Interviewer: The target is a response regulator receiver domain-containing protein from Bacillales: MEKIKVMLVDDNRELLDLMEEYFEDQSDLEVVGKAYNGNECIDFLNETIPDVLVLDIIMPHMDGLAVLSKIKENSKTKSVQVIMLTAFGQEDVTKKAVDLGASYFILKVSVK

The starting nanobody, numbered sequentially, is: QVQLVESGGGLVQAGGSLRLSCAASGSSISNYIMGWYRQAPGKQRELVAVINIFGQTEYADSVEGRSTISSDNAKNTVYLQLSSLKPEDTAVYYCNAIEGGWRPYGEPYSYWGQGTQVTVSS

In silico complex, binder last:
């Protein structure tokens, strides 16, 4: 069975490196790209369609909800499974992500 | 379901150090956000340190620079190393585990230990 292609999106570069290590440890997963903001994420999706996108809910320039909305509105990307990275205290934003079509969530430790 | 047992508490002189242990059973800690909280008499329970499933850590301001949370997946145990202890660090310290892997929207299950007392004397 082909490995599940995972794209990681978060503005924290150290966290993305830790996440890459975590997901690469899973024998059925492959990290195919990393982006550090919403614009880089969209640029990557113009070139490559992953199976799963792990997306930070708050990022500079284009926030995670805006990225999620763009992905679900685009016929090429709307089938991508989106996992939102959330933090404690982000319940209102998390609910909006559900309404926009996010399927799964991962709690991350909120960095100041 | 995970069961958590804290140990390593006790009476320590100010300026000293202490290592708290949280032994987990029933599930692997690698799938949980693990944390240490404390509650002093008459105060609300407060976060001390947390480590997520990716290994990223966060500390309360009151212990930053003098505490370290770490995990040993082989022993299924989480540690809190405290140094430069002050009387205001006196509290019951609790280990916490929150389901941390990817999951559908909803409140994750949270598990608590029974606590271990730390008393810092002058």
């Amino acid at each position: 069975m082909e490995k599940i292609k995972v794209m990681l999106v978060d503005d924290n570069r150290e966290l993305l490196d830790l996440m890459e290590e975590y997901f690469e440890d899973q024998s059925d997963l492959e990290v195919v790209g990393k982006a550090y903001n919403g614009n880089e994420c969209i640029d990557f999706l113009n070139e490559t369609i992953p199976d799963v996108l792990v997306l930070d809910i708050i990022m500079p320039h284009m926030d995670g909800l805006a990225v999620l909305s763009k992905i679900k509105e685009n016929s090429k990307t709307k089938s991508v499974q989106v996992i939102m990275l959330t933090a404690f205290g982000q319940e209102d934003v998390t609910k909006k992500a559900v309404d926009l079509g996010a399927s799964y969530f991962i709690l991350k430790v909120s960095v100041k | 379901q995970v069961q958590l047992v804290e140990s390593g508490g006790g009476l320590v002189q100010a300026g000293g150090s202490l290592r708290l242990s949280c032994a987990a059973s029933g599930s692997s800690i690698s799938n949980y956000i693990m944390g240490w909280y404390r509650q002093a008499p008459g105060k609300q329970r407060e976060l001390v340190a947390v480590i997520n499933i990716f290994g990223q850590t966060e500390y309360a301001d009151s212990v930053e620079g003098r505490s370290t949370i770490s995990s040993d997946n082989a022993k299924n145990t989480v540690y809190l190393q405290l140094s430069s202890l002050k009387p205001e660090d006196t509290a019951v310290y609790y280990c916490n585990a929150i389901e941390g892997g990817w999951r559908p929207y909803g409140e994750p299950y949270s598990y608590w230990g029974q606590g271990t007392q730390v008393t810092v004397s002058s």

Designer: All structures and outcomes here are computed, with binding judged by a prediction model's score rather than by experiment.

Interviewer: What does V50->T + G101->R do to the binder?

Designer: V50 in CDR2 rests on target V109, while G101 in CDR3 grazes target F105 and I106. The variant ties by the score, so the start remains the working design. R101 meets I106, but the pose shifts and binder I53 leaves target Y22; gains and losses may cancel.

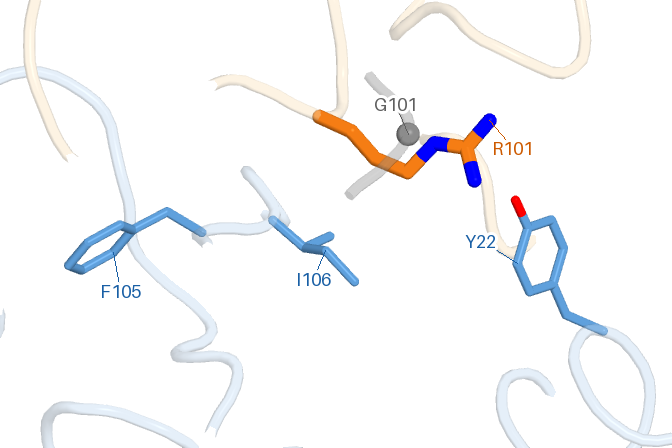
G101->R near target Y22, F105 and I106, with old side chains gray, new ones orange and target residues blue. Here and below, any dashes link polar atoms that lie close in one sampled model; some don't hold up in repeat predictions, and the text doesn't count them.

Interviewer: And F54->V + Y105->R?

Designer: Binder F54 nestles among target L15, L18, M19, Y22, F23 and I106; binder Y105 touches target T94, V98 and F105. This is far inferior by the score, with no reliable placement. Shrinking one side chain and charging the other could each undermine nonpolar packing.

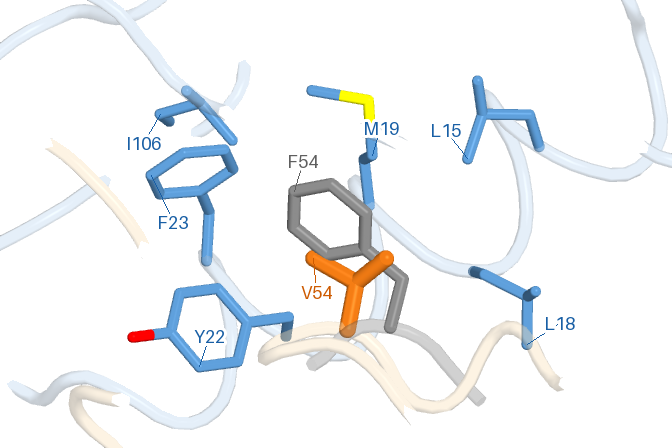
F54->V with target L15, L18, M19, Y22, F23 and I106.

Interviewer: What about N52->H + I53->G?

Designer: These CDR2 residues contact target V109 and Y22, respectively. By the score the pair is far inferior, and the binding arrangement becomes uncertain. Histidine adds bulk and glycine removes a hydrophobic side chain; either might unsettle the loop.

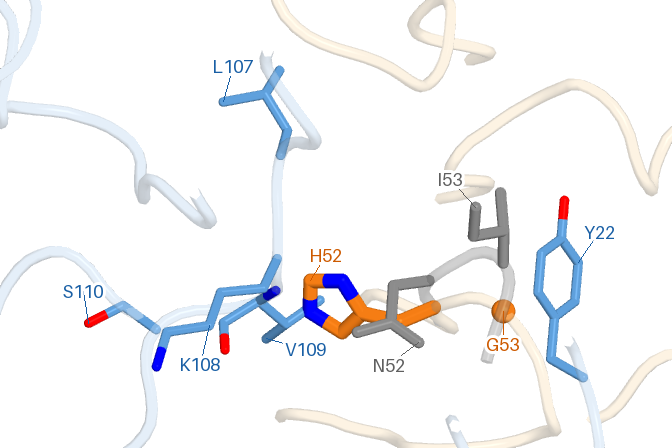
N52->H + I53->G overlaid on the earlier pose, near target Y22 and V109.

Interviewer: How does F54->L + I98->Y fare?

Designer: Binder F54 occupies the target's helical patch around M19, and I98 in CDR3 lies against target F88. The variant is far inferior by the score and has no convincing pose. Leucine may underfill the patch, or tyrosine may crowd F88.

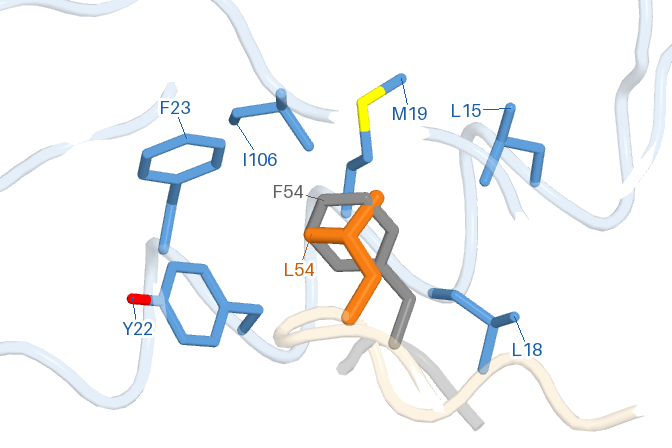
F54->L with target M19, Y22, F23 and their neighbors.

Interviewer: And F54->Q + I98->L?

Designer: The same contacts are at stake. It too proves far inferior by the score, without a dependable pose. Polar glutamine seems ill suited to that greasy patch, though I98->L could contribute.

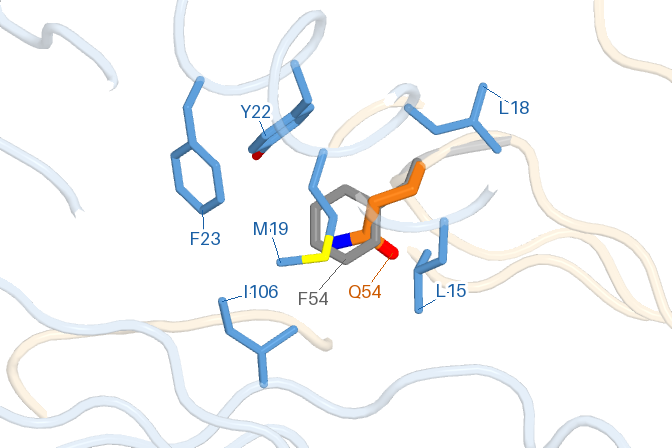
F54->Q overlaid on the earlier pose, near target M19, Y22 and F23.

Interviewer: What happens with G55->S + Y105->M?

Designer: Binder G55 brushes target L18, and binder Y105 covers target T94, V98 and F105. Superior by the score, this becomes the working design. Neither new residue holds a steady contact, but binder G100 gains a backbone hydrogen bond with target L107, and binder Q56 and W102 reach target V109 and T86, respectively. Any benefit is probably indirect.

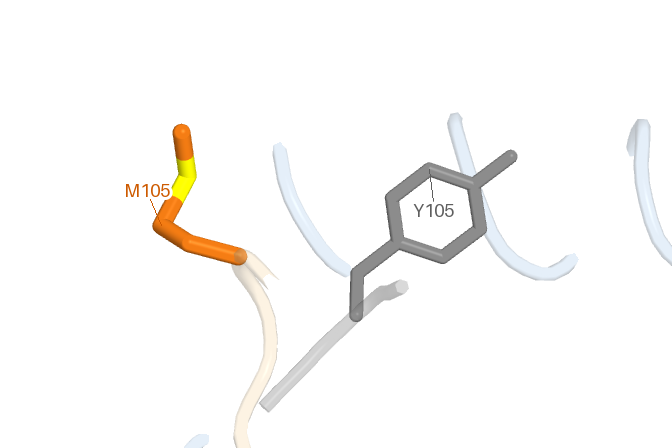
Y105->M, with the old binder overlaid on the new pose and no target residue close enough to draw.

Interviewer: From there, I33->P + G100->A?

Designer: I33 in CDR1 leans on target L107, whose backbone bonds with binder G100. The result is far inferior by the score, with no trustworthy placement. Proline restricts the backbone and lacks an amide hydrogen, making it a suspect, but this pair cannot isolate it.

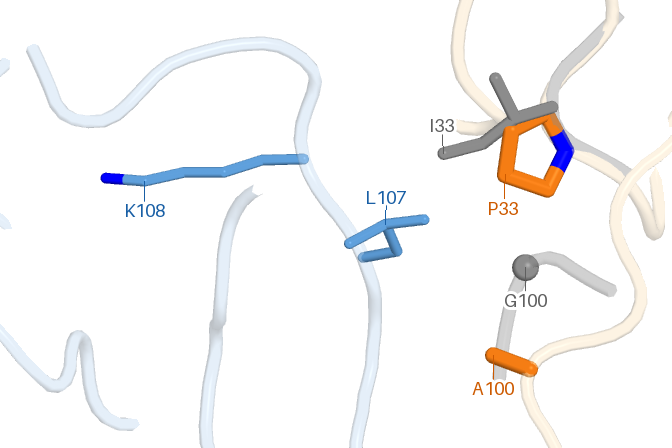
I33->P + G100->A overlaid on the earlier pose, by target L107 and K108.

Interviewer: What of T57->F + W102->A?

Designer: Binder T57 skims target V109. Binder W102 contacts target T86, F105 and L107 and bonds to F105's backbone. The score is about level, so the working design stays. F57 still only skims V109, A102 meets target I83 and I106, and binder R103 takes over the backbone bond. That rearrangement may offset the missing ring.

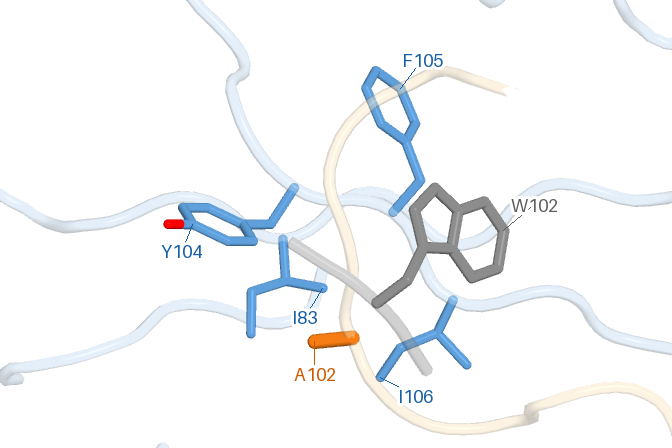
W102->A near target I83, F105 and I106, with the old binder overlaid on the new pose.

Interviewer: And G100->S + W102->L?

Designer: Binder G100 and W102 bond to the backbone of target L107 and F105, respectively. This variant is inferior by the score. S100 adds a hydrogen bond to L107, and L102 settles against target I83 and I106. Binder R103 and P104 lose target Y104 and V98, respectively, which may outweigh the extra bond.

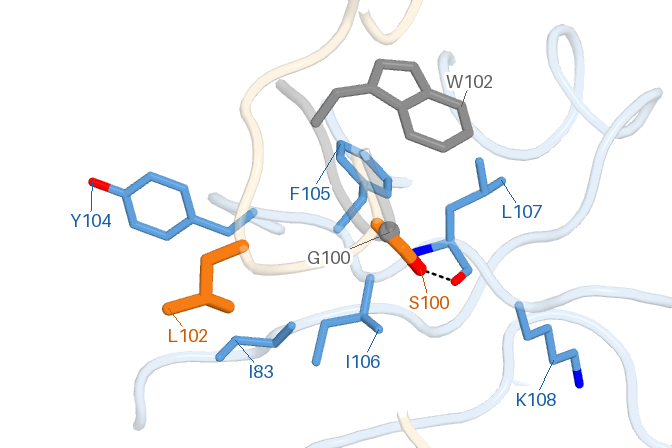
G100->S + W102->L near target I83, I106 and L107, with the old binder overlaid on the new pose.

Interviewer: How about N52->A + P104->G?

Designer: Binder N52 touches target V109; binder P104 sits against target V98, S103 and F105. By the score, the variant is inferior. A52 keeps V109, while G104 exchanges proline's packing for a backbone bond with S103. A floppier CDR3 is one possible cost.

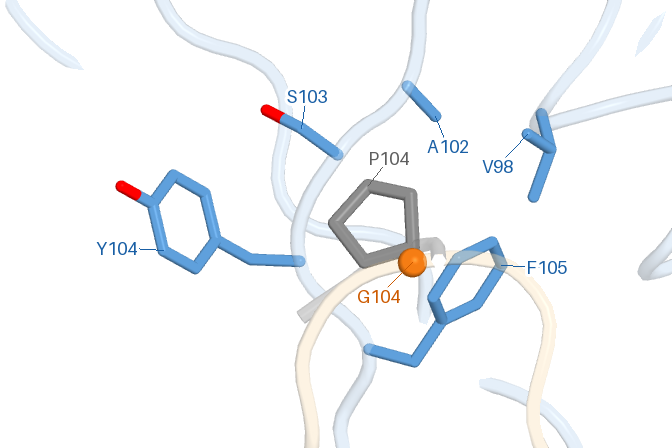
P104->G with target V98, S103 and F105.

Interviewer: What does S30->V + F54->L give?

Designer: S30 in CDR1 is at the fringe of target Y22, and binder F54 fills the helical patch, now including target L85. It comes out far inferior by the score, with no credible pose. Every F54 replacement has fared this way, whatever its partner, suggesting the aromatic ring matters.

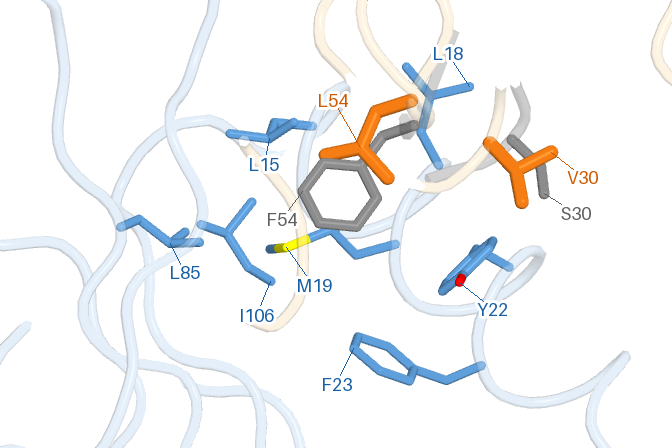
S30->V + F54->L with target M19, Y22, F23 and L85.

Interviewer: And I33->V + G100->A?

Designer: Both binder positions engage target L107, through side chain and backbone respectively. The pair is superior by the score and is carried forward. Both contacts persist, so they don't explain the gain; alanine may steady the loop. Its acceptance here points to proline as the earlier problem.

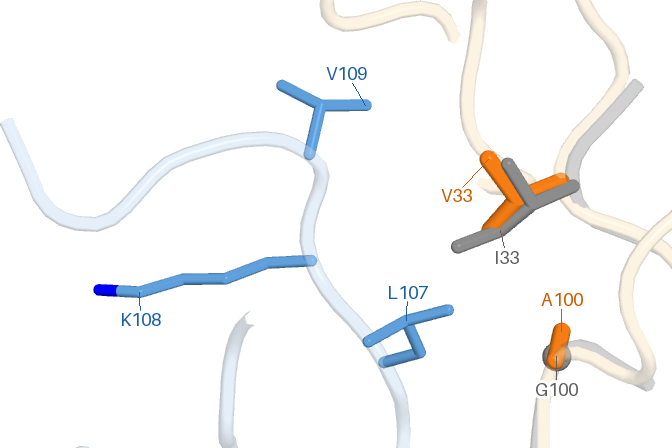
I33->V + G100->A with target L107, K108 and V109.

Interviewer: Then V33->L + A100->G?

Designer: Binder V33 rests on target L107, and A100 bonds to its backbone. This one is inferior by the score, although both contacts survive and L33 also reaches target F88. Losing valine's compact branching or restoring glycine's flexibility could be responsible.

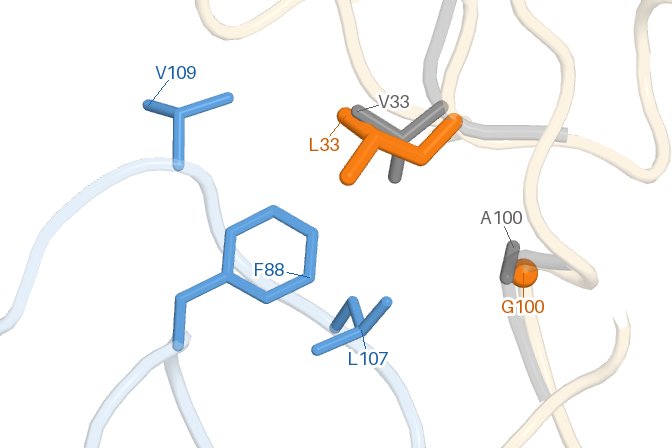
V33->L + A100->G with target F88, L107 and V109.

Interviewer: What comes of N52->Y + S55->W?

Designer: Binder N52 lies on target V109, and S55 hardly meets target L18. The score rates it far inferior. Y52 spreads over target F88, K108 and V109, and W55 over L18, E21 and Y22, while binder V50 loses V109. Despite their wider reach, the large rings may strain CDR2's fit.

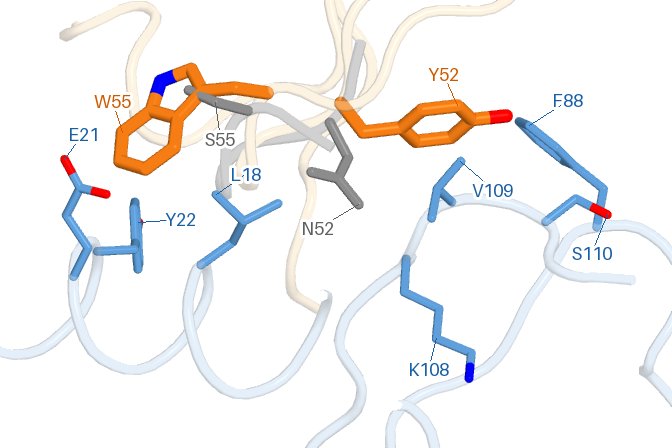
N52->Y + S55->W with target L18, E21, Y22, F88, K108 and V109.

Interviewer: And Q56->H + W102->I?

Designer: Binder Q56 touches target L15, L18 and V109, while W102 spans target T86, F105 and L107. The variant is inferior by the score. H56 trades V109 for target E14, and I102 moves to target I83, Y104 and I106. Binder A100 loses its bond with L107, but the level W102->A variant lost that too, so the cause is unclear.

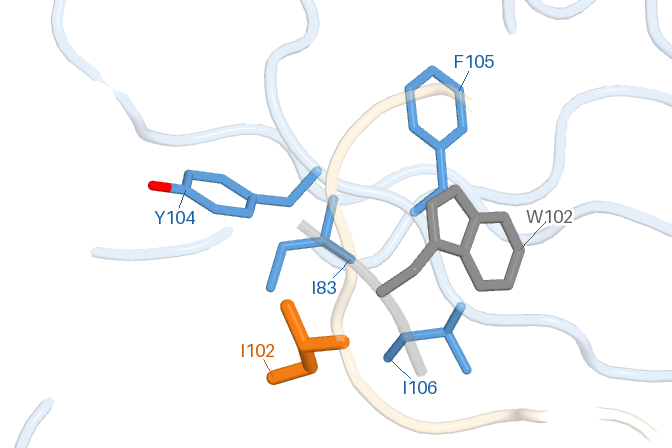
W102->I near target I83, Y104 and I106, with the old binder overlaid on the new pose.

Interviewer: What about Q56->F + M105->Y?

Designer: Binder Q56 contacts target L15, L18 and V109, and M105 only grazes target V98. By the score this is superior, and it becomes the working design. F56 keeps those partners and adds target N12 and E14, while the restored Y105 packs against V98. A ring plausibly suits the leucines better than an amide, though either change could drive the gain.

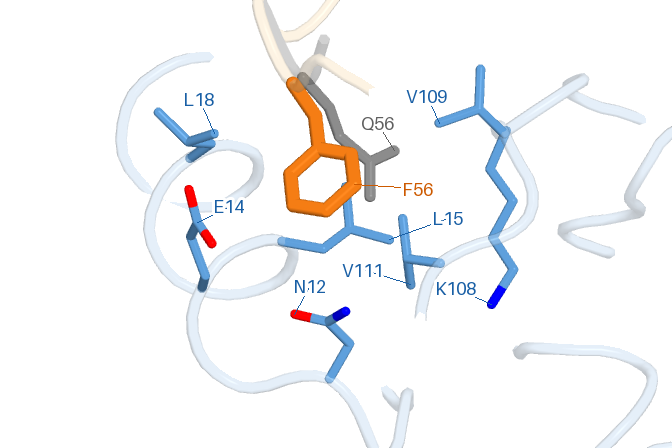
Q56->F with target N12, E14, L15, L18 and V109.

Interviewer: Which design is best overall?

Designer: That one, far superior to the start by the score, with a confidently predicted interface. It carries I33->V + G55->S + Q56->F + G100->A: QVQLVESGGGLVQAGGSLRLSCAASGSSISNYVMGWYRQAPGKQRELVAVINIFSFTEYADSVEGRSTISSDNAKNTVYLQLSSLKPEDTAVYYCNAIEAGWRPYGEPYSYWGQGTQVTVSS

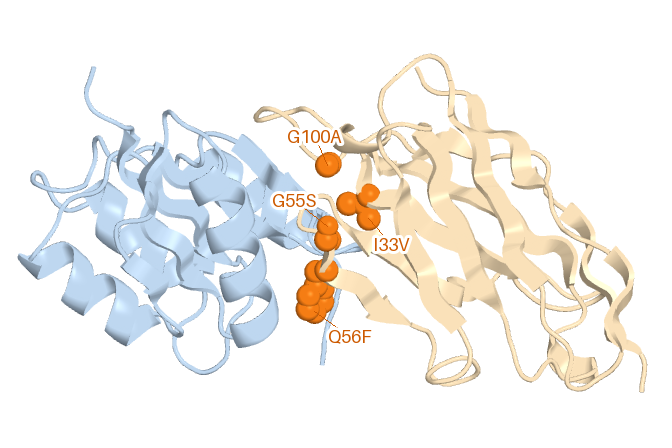
The final complex, target pale blue and binder pale orange, with side chains that differ from the start as orange spheres.

Interviewer: What does this target want from a binder?

Designer: The predictions favor aromatic CDR2 residues on the target's nonpolar helical face: F54 against L18, M19, Y22, F23 and I106, and F56 against L15, L18 and V109. They favor compact V33 and A100 at target L107, with I98 retained against F88. Farther along CDR3, W102 bonds to target F105's backbone, though it appears replaceable, and P104 and Y105 cover target V98.

They disfavor smaller or polar residues at binder position 54, proline at 33, glycine at 53 or 104, and paired bulky rings at 52 and 55. Because changes came in pairs, these assignments are inferences, and added contacts alone do not ensure stronger predicted binding.